Substitutions in a nanobody against a cyclophilin-like protein

The target is a cyclophilin-like protein from Bacillales: MIPIHIIVGGSTFTATLNNNETTQALIAQFPMTIQMKELNGLEKYNDLPEELPAASTERPETIHAGEIMSWSGNTLVLFYQTFSNSYGGYVLLGSVDDPSNLAATLGSGHVQVTWSLAE

The starting nanobody, numbered sequentially like the target, is: QVQLQESGGGLVQAGGSLRLSCAVSGSISSIAVMDWYRQAPGKQRELVASLLGESSTVYADSVKGRFTITRDNAKNTVYLQMNSLKPEDTAVYYCHAITKRPRLERGEYEYWGQGTQVTVSS

Folding the sequences together gives this model.
């Protein structure tokens, strides 16, 4: 379990990542401040410069607000709504500990987000 | 729109090799996930291999070490190299793709090929 911070404007969200080769490759790029783009009213994403390795993929029946995944090898995804999902190909990375205000804080468009290790 | 066309199937002796091709119409760069599935008679379609983006690969346990999925961007083609083939690999093999940034309301973001038969004789 890897504690991280997700910082949006003046707000800090604590999140917890799994500990595997995918998440190790991701946090090697921390701290990072990136523009995260809006998709479908459900998620923000950024295409990272390097692909992340994967050991398995997931087809979750429900995606929950606060879940953090990768997509297409190099796309970092932060979901901020809960919805029914039918698609595979996701790699589960972790989740925001308390997503209660996440959607409101992220807003409706693209947004600058800082990702860092906790501390 | 994406269209997928498989080729390279056929009859092969156990222990042999085949390479399947999946030609992608349009830009392969618009594809987030390329998969190979297979369906044997009387069985459900099962995932064989996934290519996530350019180089991140996932394999079913039954084919690990024997099958390799790769892509050739210049040719807009994805390959499945199948080595050490066994009679239980006999199936119709399907190419499958999921596009980047699927728009949930549009309904056209995953695509299937027509399938190519692979028959492995003992």
């Amino acid at each position: 379990m890897i504690p991280i911070h997700i910082i949006v404007g003046g707000s800090t969200f604590t999140a917890t990542l799994n500990n595997n080769e995918t998440t190790q490759a991701l946090i090697a790029q921390f701290p990072m401040t990136i523009q995260m783009k809006e998709l479908n009213g459900l998620e923000k994403y950024n295409d990272l410069p390097e692909e992340l390795p994967a050991a398995s993929t997931e087809r979750p029946e429900t995606i929950h607000a606060g879940e953090i995944m990768s997509w297409s090898g190099n796309t970092l995804v932060l979901f901020y709504q809960t919805f029914s999902n039918s698609y595979g190909g996701y790699v589960l990375l972790g989740s925001v500990d308390d997503p209660s205000n996440l959607a409101a804080t992220l807003g409706s468009g693209h947004v600058q987000v800082t990702w860092s290790l906790a501390e | 729109q994406v269209q997928l066309q498989e080729s390279g199937g056929g009859l092969v002796q156990a222990g042999g090799s085949l390479r399947l091709s999946c030609a992608v119409s349009g830009s392969i760069s618009s594809i987030a996930v390329m998969d190979w599935y297979r369906q044997a008679p009387g069985k459900q379609r099962e995932l064989v291999a996934s290519l996530l983006g350019e180089s991140s690969t996932v394999y079913a346990d039954s084919v690990k070490g024997r099958f390799t999925i790769t892509r050739d961007n210049a040719k807009n083609t994805v390959y499945l190299q199948m080595n050490s083939l066994k009679p239980e690999d006999t199936a119709v093999y399907y190419c499958h793709a999921i596009t980047k940034r699927p728009r949930l309301e549009r309904g056209e973001y995953e695509y299937w090929g027509q399938g190519t038969q692979v028959t492995v004789s003992s």

Structures and outcomes alike come from computation, not laboratory measurement.

What happens when the starting binder receives Ser56Thr + Ile98Phe? The mutant is a far better predicted binder and becomes the reference. In CDR2, Thr56 keeps serine's hydrogen bonds to the target's Glu51 and Leu52 backbone and, with its extra methyl group, also rests against the target's Pro53 and Ala54. In CDR3, Ile98 touches the target's Trp71, whereas the broader Phe98 reaches its Arg59, Tyr87 and Gly88. Both plausibly improve the fit, but their shares cannot be separated.

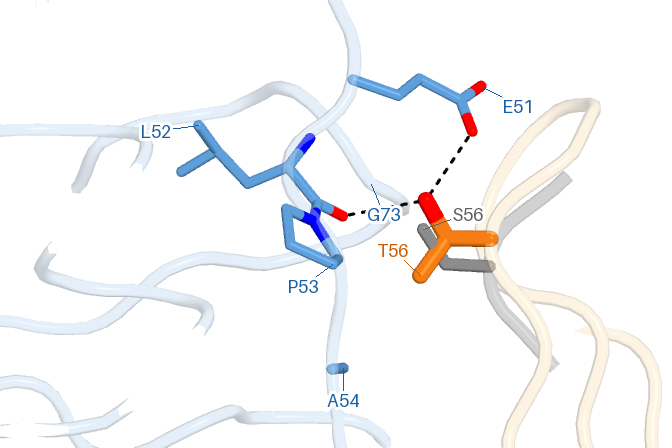
Ser56Thr beside the target's Glu51, Leu52, Pro53 and Ala54, with the old side chain gray, the new one orange and target residues blue. Only one of the repeated predictions is pictured each time, with dashes for its possible hydrogen bonds; the text follows the consensus of the predictions, so the two can differ.

How does the reference respond to Gly53Met + Phe98Leu? Computed binding goes down sharply, and the model cannot place the mutant reliably. Gly53 in CDR2 only grazes the target's Glu51, Ser72 and Gly73, so methionine may lack room, while leucine removes the ring lying against the target's Arg59 and Tyr87. Either could be responsible.

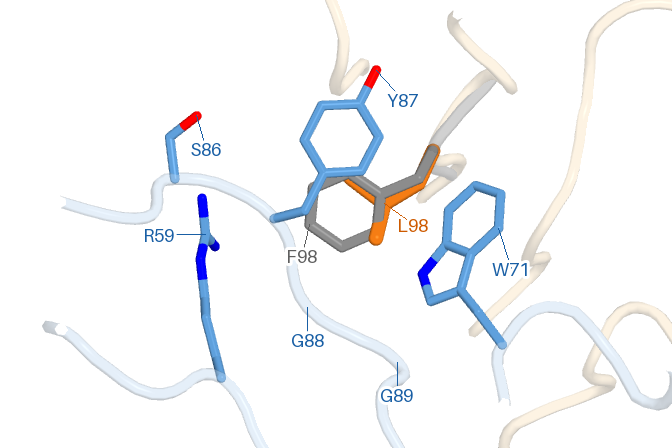
Phe98Leu, overlaid on the earlier pose, near the target's Arg59, Tyr87 and Gly88.

What does Thr56Pro do? It ranks far worse, with no dependable binding geometry. Proline has neither a hydroxyl nor a backbone NH, and it restricts the chain's shape. It probably cannot sustain threonine's hydrogen bonds to the target's Glu51 and Leu52.

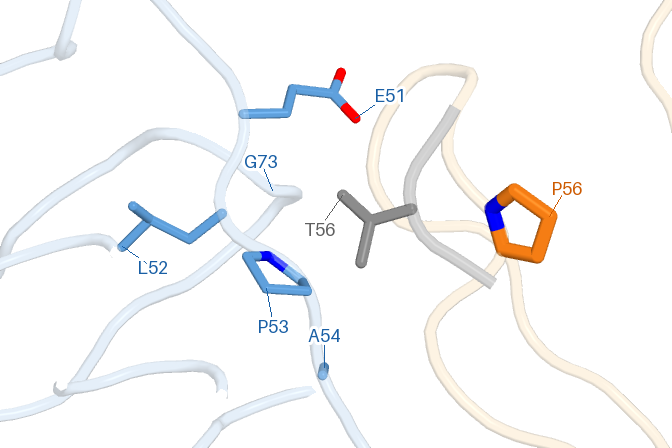
Thr56Pro, overlaid on the earlier pose, near the target's Glu51, Leu52 and Pro53.

And next door, what comes of Ser55Gly? This substitution is computed to be strongly unfavorable. Ser55 holds the target's Glu51 through backbone and side-chain hydrogen bonds, whereas Gly55 makes no lasting contact. The binder shifts, its Leu52 leaving the target's Thr57 and its Arg103 meeting the target's Leu39. Glycine's flexibility, along with the lost side chain, may loosen CDR2.

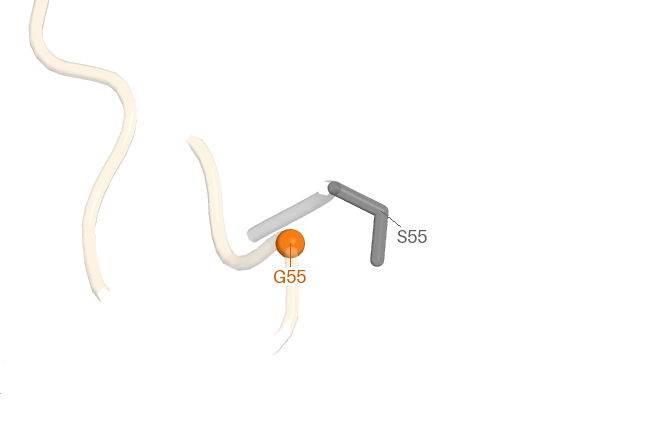
Ser55Gly, with the old binder overlaid on the new pose and no target residue close enough to draw.

Where does Glu54Tyr + Val58Phe, both in CDR2, leave the design? It is a much poorer predicted binder. Tyr54 keeps the backbone hydrogen bond to the target's Glu51, and Phe58 adds the target's Thr57 to valine's contacts with Ala54, Ala55 and Ser56. The binder's Val33 loses the target's Trp71, but its Lys100 picks that residue up. These contacts do not explain so large a drop.

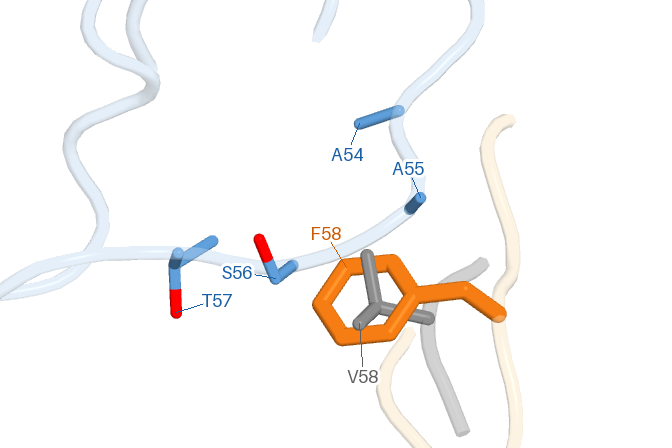
Val58Phe beside the target's Ala54, Ala55, Ser56 and Thr57.

What about Leu52His + Tyr109Arg? The pair ranks far worse, and its placement is uncertain. The binder's Leu52, in CDR2, sits against the target's Thr57 and Ser72, where a polar, flat histidine may fit badly. Tyr109 in CDR3 lies on the target's Ser86 and Tyr87 and hydrogen bonds to the former; arginine replaces that ring with a flexible, charged chain. Neither substitution can be singled out.

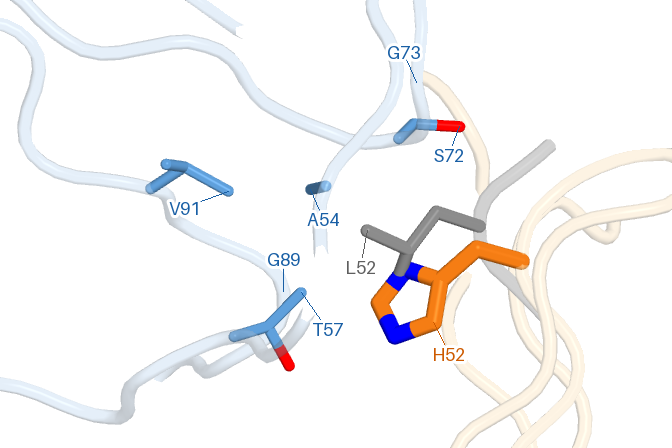
Leu52His near the target's Thr57, Ser72 and Gly73.

Returning to position 55, how does Ser55Lys fare? Computed binding goes up, and this mutant becomes the reference. Lysine gives up serine's side-chain hydrogen bond to the target's Glu51 but keeps the backbone one, lies along that glutamate and forms a salt bridge with the target's Glu50. Nearby, the binder's Gly53 gains a backbone hydrogen bond to the target's Ser72. A long, positive side chain plausibly suits this acidic loop, and the hydroxyl appears replaceable.

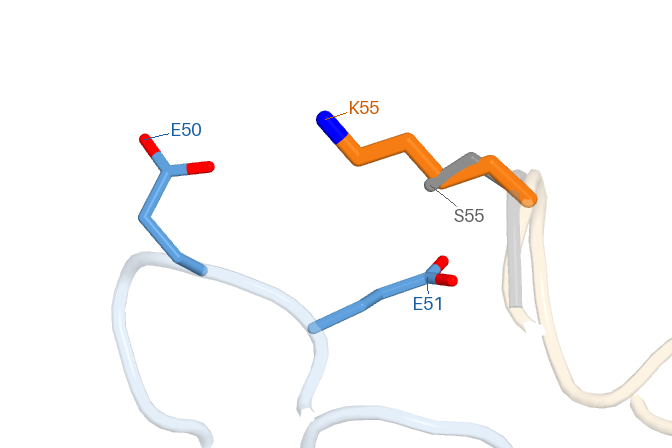
Ser55Lys beside the target's Glu50 and Glu51.

What follows from Ala32Phe + Gly53Pro? The combination is computed to be very unfavorable, and no convincing complex emerges. In the reference, Ala32 of CDR1 touches the target's Trp71, and both Ala32 and Gly53 make backbone hydrogen bonds to the target's Ser72. A bulky ring or a rigid proline could spoil so close an approach.

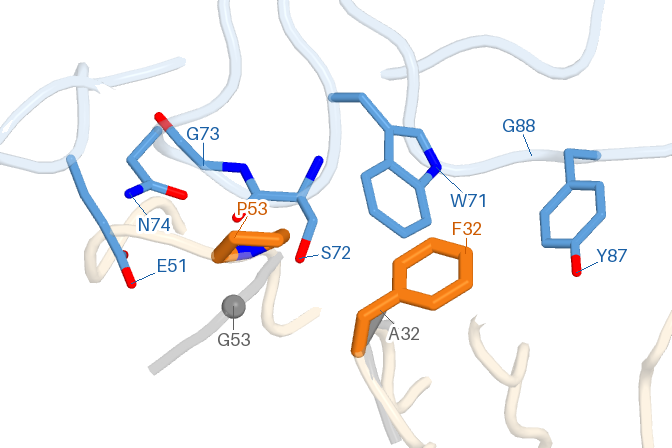
Ala32Phe + Gly53Pro, overlaid on the earlier pose, near the target's Glu51, Trp71 and Ser72.

In CDR3, what is the effect of Phe98Tyr + Arg101Tyr? The mutant ranks worse. Tyr98 hydrogen bonds to the target's Arg59 and Gly88 backbone. Arg101 touches the target's Leu39, Trp71 and Tyr87 and forms a salt bridge with its Glu43; Tyr101 trades that bridge for hydrogen bonds to Glu43 and Tyr90 and also reaches Val77. The new contacts may not repay the lost charge pair or the cost of burying hydroxyls, and the binder's Gly53 also loses its bond to the target's Ser72.

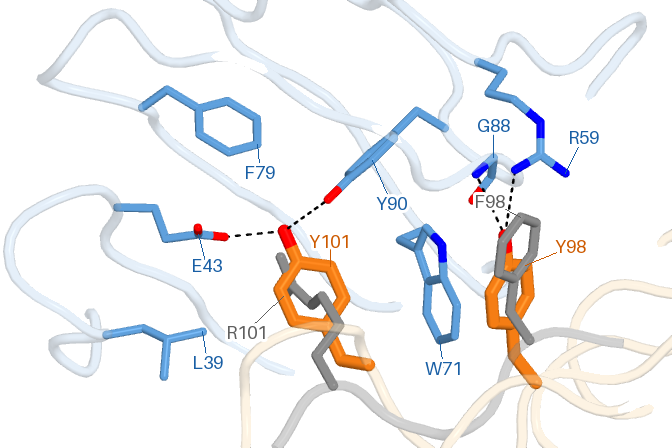
Phe98Tyr + Arg101Tyr among the target's Leu39, Glu43, Arg59, Trp71, Gly88 and Tyr90.

What does Phe98Leu do on its own? It gives a poorer predicted binder. Leucine still meets the target's Gly88 but no longer its Arg59 or Tyr87, and the bond from the binder's Gly53 to the target's Ser72 disappears. With the substitution isolated, we can infer that the ring matters, probably because its flat face spans arginine and tyrosine.

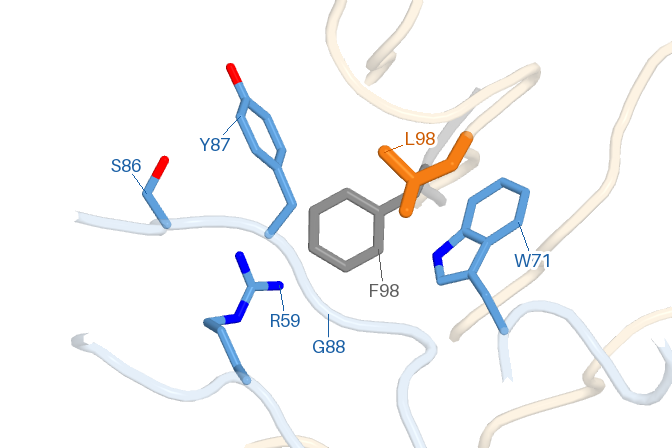
Phe98Leu near the target's Arg59, Tyr87 and Gly88.

How does Tyr109His compare with the reference? It ranks about the same, so tyrosine stays. Histidine loses contact with the target's Ser86 but still leans on its Tyr87, suggesting that a smaller ring suffices here.

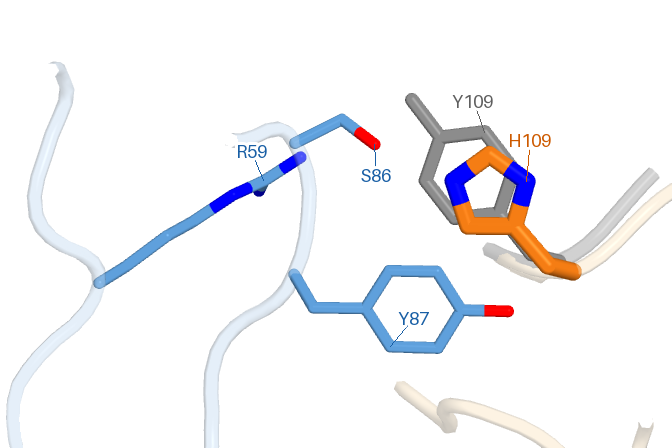
Tyr109His near the target's Ser86 and Tyr87.

What do you expect of Gly53Ser? Computed binding goes down. Serine hydrogen bonds to the target's Glu51 in place of glycine's backbone bond to Ser72, which the binder's Leu52 now takes up. Two further backbone bonds go: binder Ala32 to target Ser72, and binder Glu54 to target Glu51. Even a small side chain seems to disturb this network, consistent with the mutants carrying methionine or proline here.

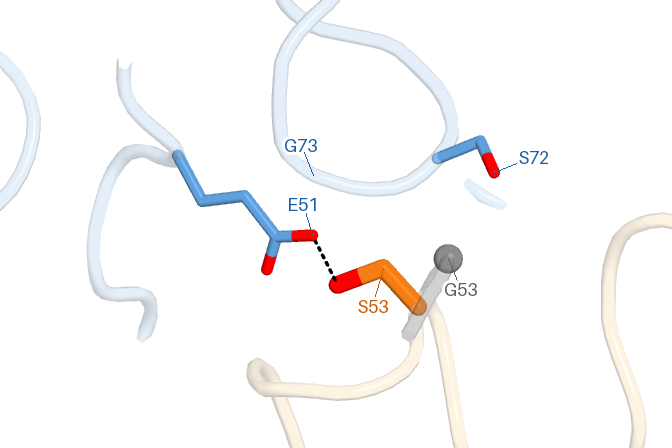
Gly53Ser near the target's Glu51, Ser72 and Gly73.

What happens with Ser50Leu + Thr57Gly in CDR2? The result is a far poorer predicted binder. Before and after, position 50 only brushes the target's Thr57, and position 57 its Ala54, so direct contacts explain little. Elsewhere, the binder's Val33, Gly53 and Val58 lose the target's Gly89, Ser72 and Thr57, respectively. Perhaps one or both substituted residues help hold CDR2 in shape.

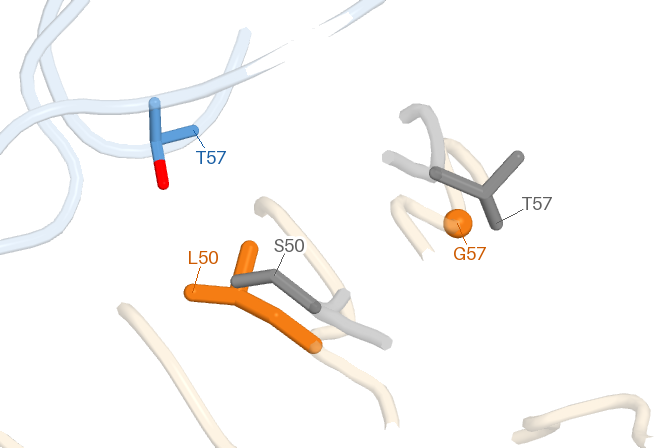
Ser50Leu + Thr57Gly near the target's Thr57.

And Leu52Tyr + Tyr109Ile? This mutant ranks much worse and finds no trustworthy position on the target. Tyrosine may be too large where the binder's Leu52 nestles against the target's Thr57, Ser72 and Gly89, while isoleucine removes the ring facing the target's Tyr87. As with the earlier pair at these positions, the cause remains unresolved.

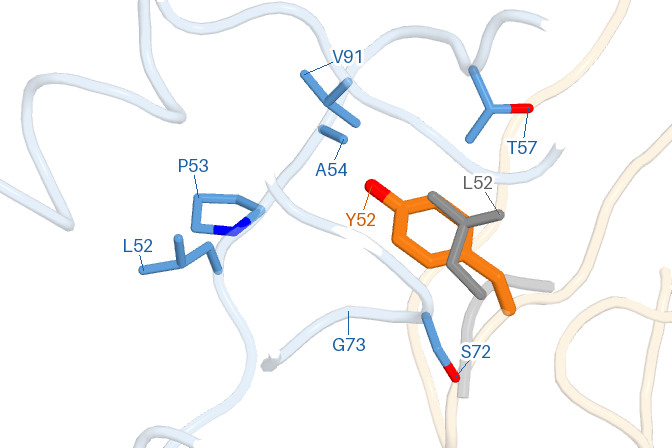
Leu52Tyr near the target's Thr57, Ser72 and Gly73.

What comes of Ala32Gly + Pro102Lys? The pair is computed to be favorable and becomes the reference. Gly32 loses alanine's contact with the target's Trp71 but keeps the backbone bond to Ser72, and the binder's Val33 now touches Trp71. In CDR3, Pro102 scarcely reaches the target's Leu39 and Tyr87, whereas Lys102 makes a backbone hydrogen bond to its Asn40. Removing proline frees an NH and relaxes the chain, which may matter more than lysine's charge, though neither substitution is tested alone.

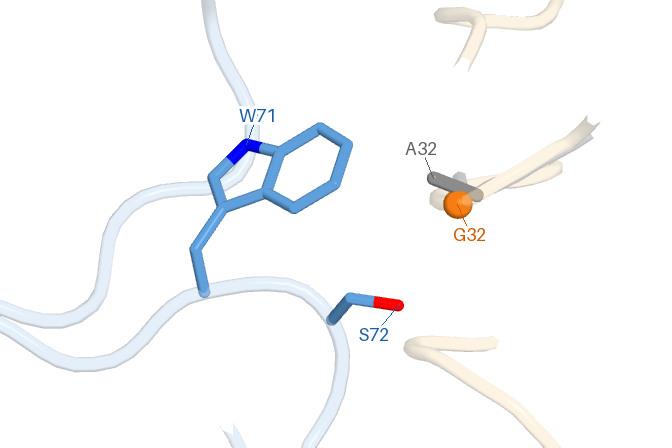
Ala32Gly beside the target's Trp71 and Ser72.

This mutant is the best design overall. It carries Ala32Gly + Ser55Lys + Ser56Thr + Ile98Phe + Pro102Lys, has a confidently modelled interface and is a far better predicted binder than the start.

Its sequence is: QVQLQESGGGLVQAGGSLRLSCAVSGSISSIGVMDWYRQAPGKQRELVASLLGEKTTVYADSVKGRFTITRDNAKNTVYLQMNSLKPEDTAVYYCHAFTKRKRLERGEYEYWGQGTQVTVSS

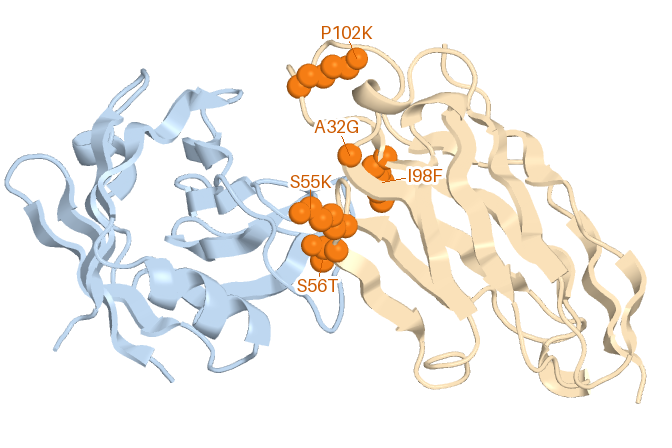
The final complex, target pale blue and binder pale orange, with side chains that differ from the start as orange spheres.

So what does this target want from a binder? Along the target's loop from Glu50 to Thr57, the predictions favor a CDR2 that hydrogen bonds to Glu51 through the backbone of binder positions 54 to 56. Threonine suits position 56, and lysine suits 55, although its salt bridge is absent from the final model. Near the target's Trp71 and Ser72, they favor small residues: glycine at binder position 53 and, less certainly, at 32.

In CDR3, the best model has Phe98 against the target's Arg59, Tyr87 and Gly88, Arg101 paired with its Glu43, and a non-proline backbone at 102 reaching its Asn40. Binder position 109 accepts tyrosine or histidine.

The predictions disfavor glycine at binder position 55, proline at 56, a side chain at 53 and leucine at 98. Paired substitutions also suggest keeping the binder's Ser50, Leu52, Thr57 and Val58 and avoiding bulk at 32. Extra contacts alone do not ensure better predicted binding; preserving the backbone hydrogen bonds appears to be the safer guide.